An exposed patch of β-strands and loops poses an awkward chemical problem: a binder must cover its nonpolar side chains while accommodating the charged and hydroxyl groups scattered among them. The site on UPF0235 protein COA43_15245, from Robiginitomaculum sp., presented just such a mixture.

The target sequence, possibly one domain of the protein, was: MPISISPSVPSVPWRAVSDGVVLHLSVTPKSSKDSVGESVEGPSGCILKVKTRAIPDKGAANQAVVKLLAKWLGVPKTSIKIVSGSRSKLKTVQIAGNFEEIIKTLEMQVIAKETR

The starting design was a helical minibinder of 75 residues: SEGESEAERMERIRRAIARVAALFERYREPISEADAARIKAEAMAIAREMGLGEEGLEYVEFFVLSDVYYHNQNQ

Co-folded model of the target and the binder:
């Protein structure tokens, strides 16, 4: 059964799949630090902004993204793979595992920063 | 194009993506490699017809590839 989001709930840059979570990223290489930024709405839907110090060549940015996300989510690097956009700033990754646990972590890290 | 704001460019890209999303309704899951190539080709043609530049073509390709992947994971 697909997950339905009501009109009053913010859009998110992830989607549950049977074996984990698909996450949509915009990656900025050659930044001053490695960081996971905010979710922003773009023309293709919501995208999670990511910055890395890595250069854009030789897969260095891809390796940096996987390492950063693994640390940020508290999951093994081996559970994360880039499934599209290997040579693009716009990347899709899959995080293998229990999607309910992964989404809970994403919500705490991305969404639960405000509203009172 | 010159004189077009960032917001106007993004809105045109969004409109292209809406048309591209409708293409998926004509295909059954899982989406074969051949059908994925057809969807991508038609999507890129729509994007070019609507006057999207390189940035817009990148967004359209990203949408197609990620949605093909998503549709094939929910079998």
């Amino acid at each position: 059964m697909p997950i339905s989001i009501s009109p009053s709930v913010p859009s998110v840059p992830w989607r549950a799949v049977s074996d984990g979570v698909v996450l949509h990223l915009s990656v900025t290489p050659k930044s001053s630090k490695d960081s996971v930024g905010e979710s922003v709405e773009g023309p293709s839907g919501c995208i999670l902004k990511v910055k890395t110090r890595a250069i854009p060549d030789k897969g260095a940015a891809n390796q940096a993204v996987v390492k950063l996300l693994a640390k940020w989510l508290g999951v093994p690097k081996t559970s994360i793979k880039i499934v599209s956009g290997s040579r693009s700033k716009l990347k899709t990754v899959q995080i293998a595992g229990n999607f309910e646990e992964i989404i809970k972590t994403l919500e705490m890290q991305v969404i639960a920063k405000e509203t009172r | 194009s010159e004189g077009e704001s960032e917001a106007e460019r993004m809105e045109r890209i969004r409109r292209a993506i809406a048309r591209v999303a409708a293409l998926f309704e004509r295909y059954r899951e899982p989406i074969s490699e051949a059908d994925a190539a057809r969807i991508k080709a038609e999507a890129m043609a729509i994007a070019r017809e609507m006057g999207l530049g390189e940035e817009g073509l990148e967004y359209v390709e990203f949408f197609v590839l990620s949605d093909v992947y998503y549709h094939n994971q929910n079998q």

All structures and binding effects here were computed, not measured, and reflect how a predicted interface was judged. Each candidate carried one mutation of the template, meaning the best design up to that point.

The first candidate, E49A, removed a helix 2 glutamate that had no steady contact with the target. The prediction was reduced binding. Alanine made no contact either, so the interface offered no explanation.

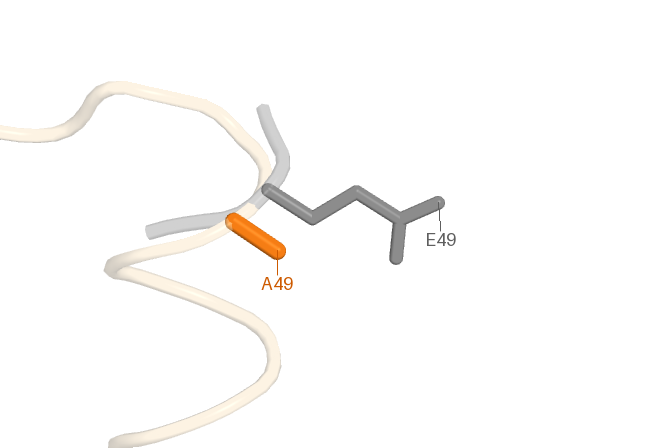
E49A is shown with no target residue near enough to draw; in close-ups the old side chain is gray, the new one orange and target residues blue. Only one of the repeated predictions is pictured each time, with dashes for its possible hydrogen bonds; some don't hold up in repeat predictions, and the text doesn't count them.

E58V changed a helix 3 glutamate that hydrogen-bonded to the target's S88 and lay against its K89 and L90. The mutation greatly weakened predicted binding. The binder adopted a different pose, with valine against target S84, L90 and K91. Valine cannot make that hydrogen bond and is less suited to a helix, and either could have unsettled the original fit.

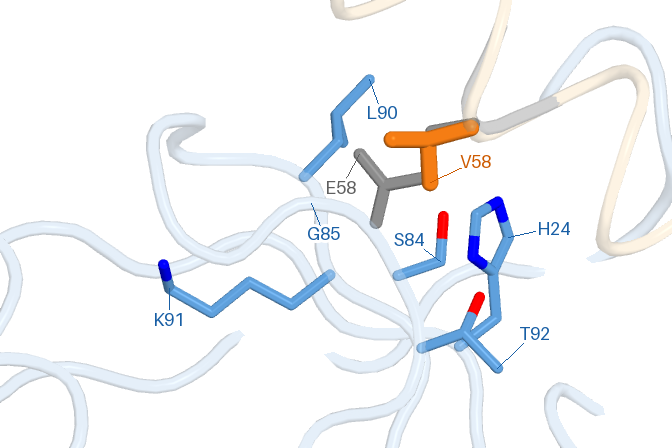
E58V is shown with the old binder laid onto the new pose, beside target H24, S84, G85, L90, K91 and T92.

Y59W enlarged a helix 3 aromatic that rested on target P43 and L90. With tryptophan in place, predicted binding rose, and this candidate became the template. The new ring kept both partners and added target S44 and I47, while the binder's F62 lost contact with that serine. The broader indole probably covered more of the surface where loop meets strand.

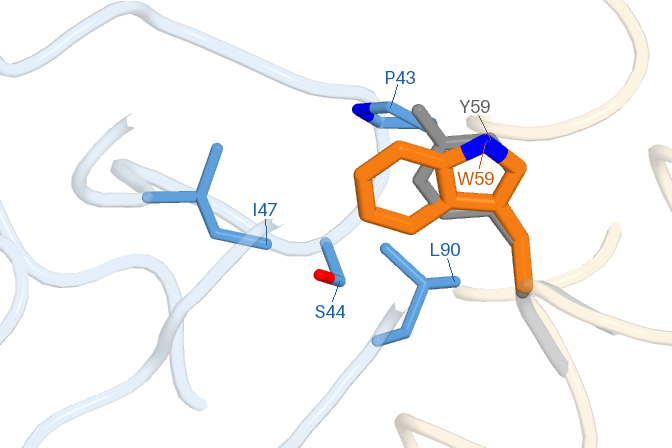
Y59W is shown with target P43, S44, I47 and L90.

M10E put a charge in place of a helix 1 methionine that touched target P43. Predicted affinity dropped sharply. Glutamate still reached the proline, and binder W59 gained contact with target G42, but the salt bridge from binder D67 to target R15 disappeared. A carboxylate was probably a poor cover for the nonpolar proline ring.

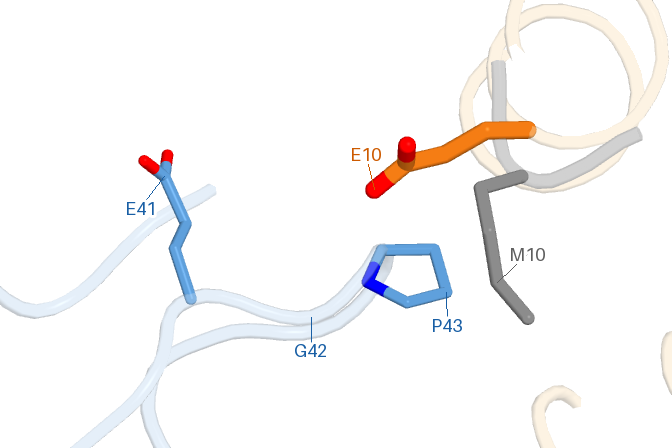
M10E is shown with target E41, G42 and P43.

A36K introduced lysine at a helix 2 position with no lasting target contact. Against the template, it was predicted to bind worse. Lysine found no target partner, and the contacts left the cause unclear.

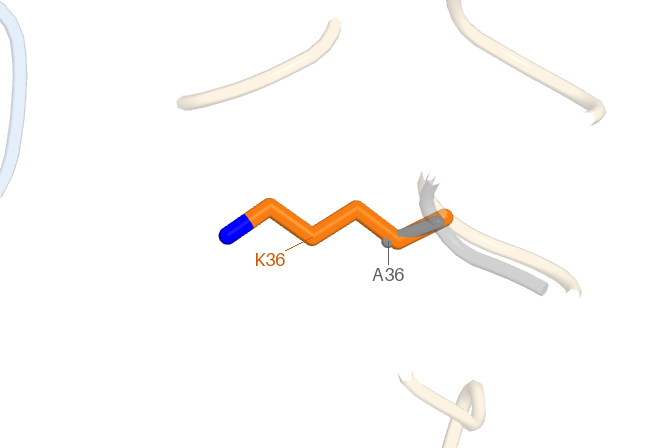
A36K is shown with no target residue close enough to draw.

E25F replaced a helix 1 glutamate that also lacked a steady target partner. The computed call was reduced binding. Phenylalanine established no contact, so it may simply have left a hydrophobic ring exposed to water.

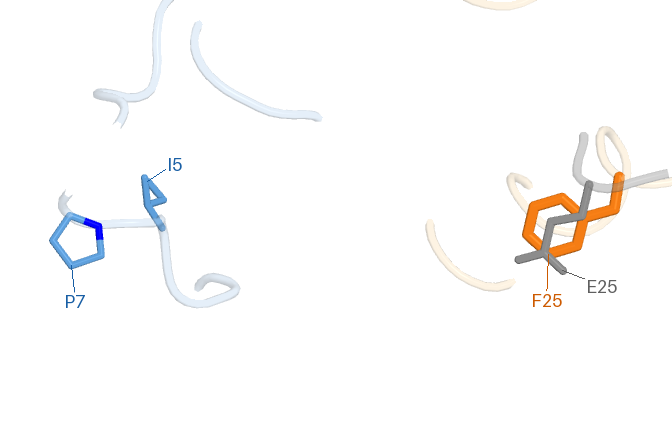
E25F is shown with target I5 and P7.

A21M lengthened a helix 1 alanine that did not consistently touch the target. It weakened binding in the prediction. Methionine gained no steady contact despite its reach, and the contacts did not account for the loss.

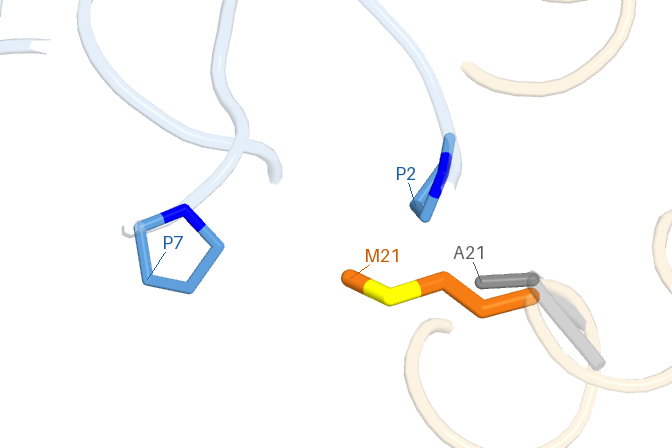
A21M is shown with target P2 and P7.

A21N placed a polar amide at the same noncontacting position. With asparagine there, predicted binding fell steeply. It made no steady target contact itself, yet binder W59 lost target S44, and binder D67 lost its bridge to target R15. Since both replacements were larger than alanine, space may have been limited, with asparagine's low helix propensity adding a further cost.

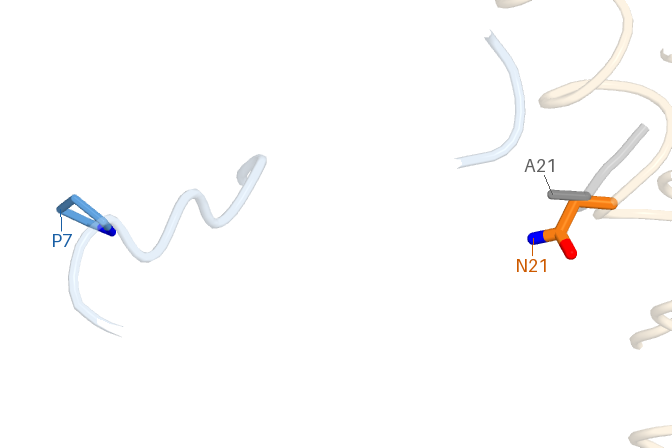
A21N is shown with target P7.

F62V shrank a helix 3 phenylalanine that sat among target H24, I47, L90 and K91. Expected affinity went far down. The binder could no longer be placed reliably, so no new contacts could be read. Valine was probably too short to span the strand surface that the ring had covered.

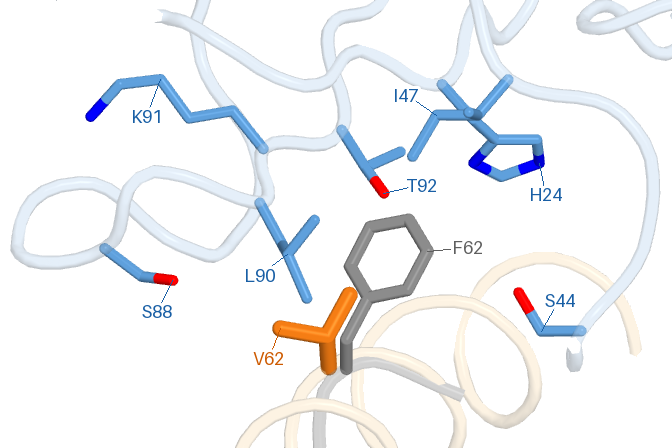
F62V is shown laid onto the earlier design's pose, with target H24, S44, I47, S88, L90, K91 and T92.

D67Y exchanged the helix 3 aspartate that formed a salt bridge with target R15. This candidate was predicted to be worse than the template. Tyrosine held no steady target contact, suggesting that a charge pair had been given up for nothing in return.

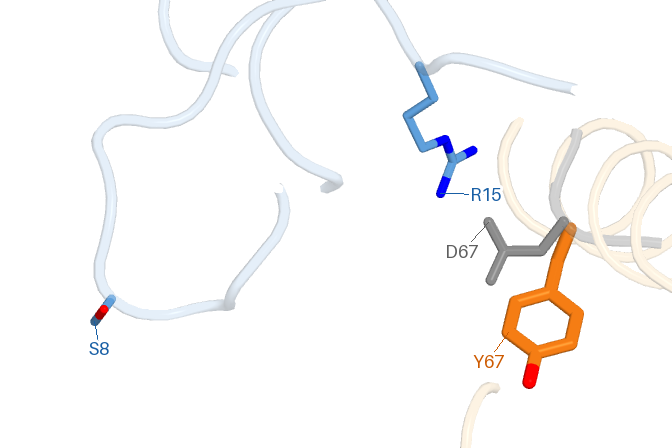
D67Y is shown with target S8 and R15.

W59T removed the indole that lay across target P43, S44, I47 and L90. The prediction was greatly reduced binding, and no trustworthy pose emerged. Tryptophan had outperformed tyrosine, and threonine now fell far behind, a pattern consistent with a need for broad aromatic coverage.

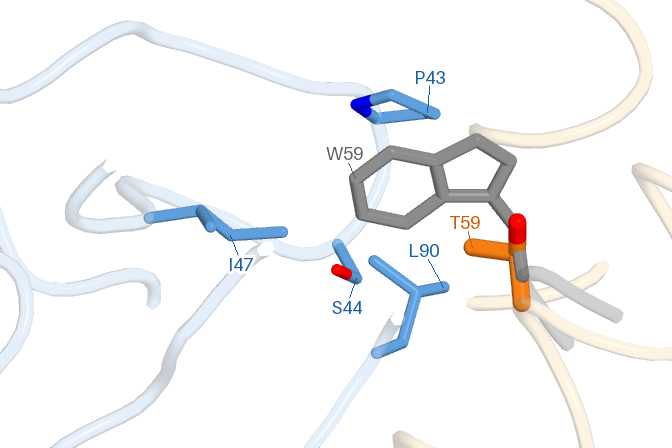
W59T is shown with target P43, S44, I47 and L90.

S66P replaced a helix 3 serine that, in the template, hydrogen-bonded to target T92. It severely weakened modelled binding, leaving the binder's placement uncertain. Proline lacks both the hydroxyl and the backbone NH that a helix uses for hydrogen bonding, so it probably distorted the main binding helix as well as removing a contact.

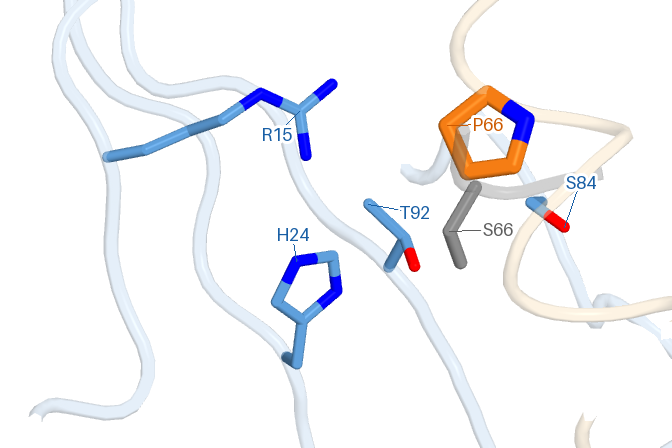
S66P is shown with target R15, H24, S84 and T92.

D67E added one methylene to the aspartate paired with target R15. With glutamate in place, predicted binding rose, and the mutation joined Y59W in the template. The salt bridge remained and no new partner appeared. The longer side chain may have met the arginine with less strain, although the contacts alone could not show this.

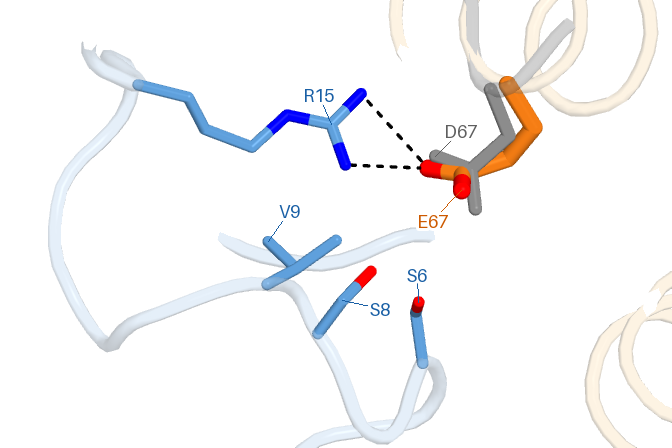
D67E is shown with target S6, S8, V9 and R15.

Q73D altered a helix 3 glutamine that leaned on target V17. Computed affinity went down sharply. Aspartate kept that contact and hydrogen-bonded to both the backbone and side chain of target S18. Elsewhere, binder L65 gained target S84, while binder W59 lost target S44. These changes did not readily explain so large a loss, though stripping water from a carboxylate may have cost more than the new bonds repaid.

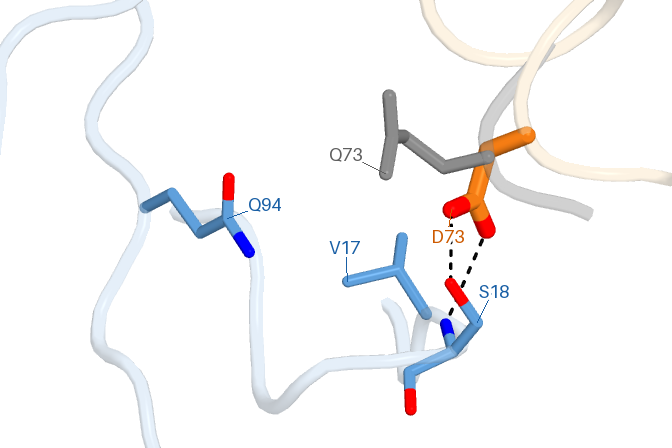
Q73D is shown with target V17, S18 and Q94.

Y69E replaced a helix 3 tyrosine that covered target V22, V83 and Q94 and hydrogen-bonded to that glutamine. Relative to the template, predicted binding was far worse. Glutamate retained only target V83, although binder Q73 picked up a hydrogen bond to target Q94. The likely cost was losing a ring that had shielded both valines.

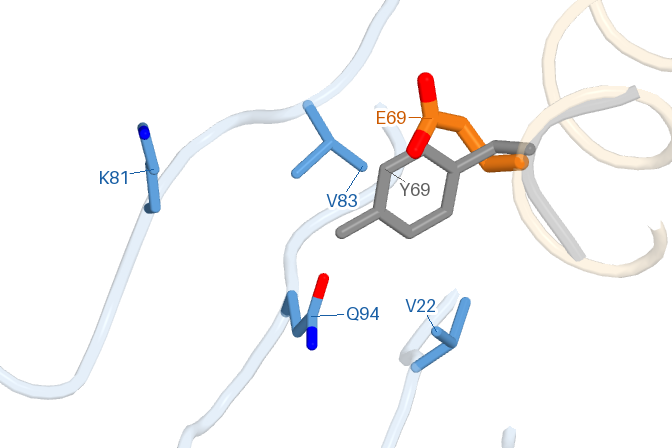
Y69E is shown with target V22, K81, V83 and Q94.

Y70R changed the neighbouring tyrosine, which rested against target R15 and V17. The computed call was a large reduction in binding. Arginine lost the valine and still touched target R15, bringing two positive charges close together. Repulsion and lost nonpolar contact probably both contributed.

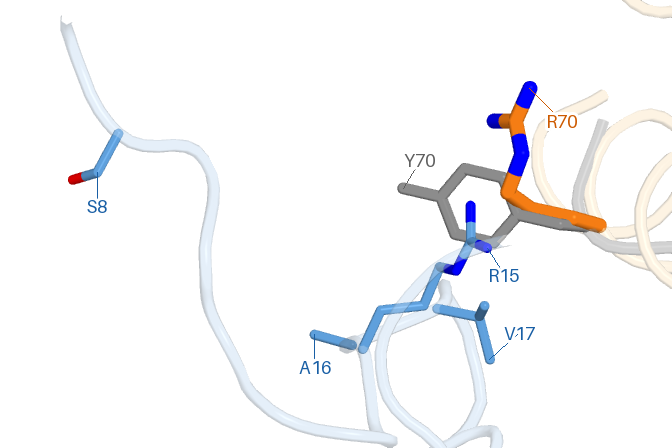
Y70R is shown with target S8, R15, A16 and V17.

The best design carried Y59W and D67E. It had a confidently modelled interface and was predicted to bind far better than the starting design.

Its sequence was: SEGESEAERMERIRRAIARVAALFERYREPISEADAARIKAEAMAIAREMGLGEEGLEWVEFFVLSEVYYHNQNQ

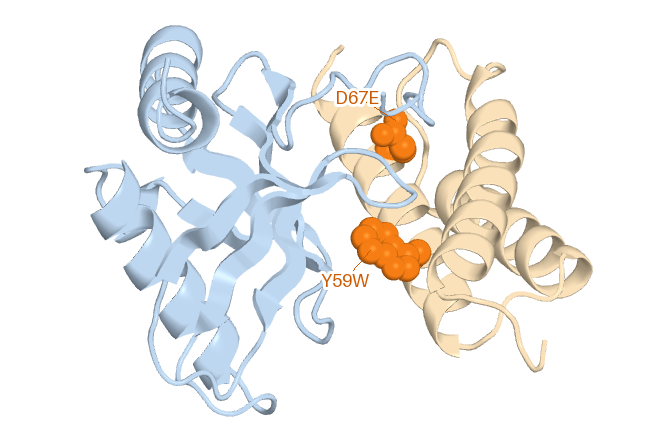
The whole final complex is shown with the target pale blue, the binder pale orange, and the side chains changed by Y59W and D67E as orange spheres.

Taken together, the predictions favored an unbroken helix 3 presenting large aromatic side chains. On the binder, W59 spanned target P43, S44, I47 and L90; F62 covered target H24, I47, L90 and K91; Y69 lay over target V22, V83 and Q94; and Y70 met target R15 and V17. Among polar binder residues, they favored an acid at 67 facing target R15, preferably glutamate, along with serine over proline at 66 and glutamine over aspartate at 73. Glutamate was preferred to valine at 58, even though it had no steady contact in the final complex. Helix 1 covered target P43 with the binder's M10, I13, R14 and I17, and position 10 favored nonpolar methionine over an acid.

The changes to avoid, by these predictions, were shrinking or charging the aromatic positions, putting proline in helix 3, and setting a positive charge beside target R15. Binder positions outside the interface were not free to vary either, as A21, E25, A36 and E49 each fared better than the replacements tried.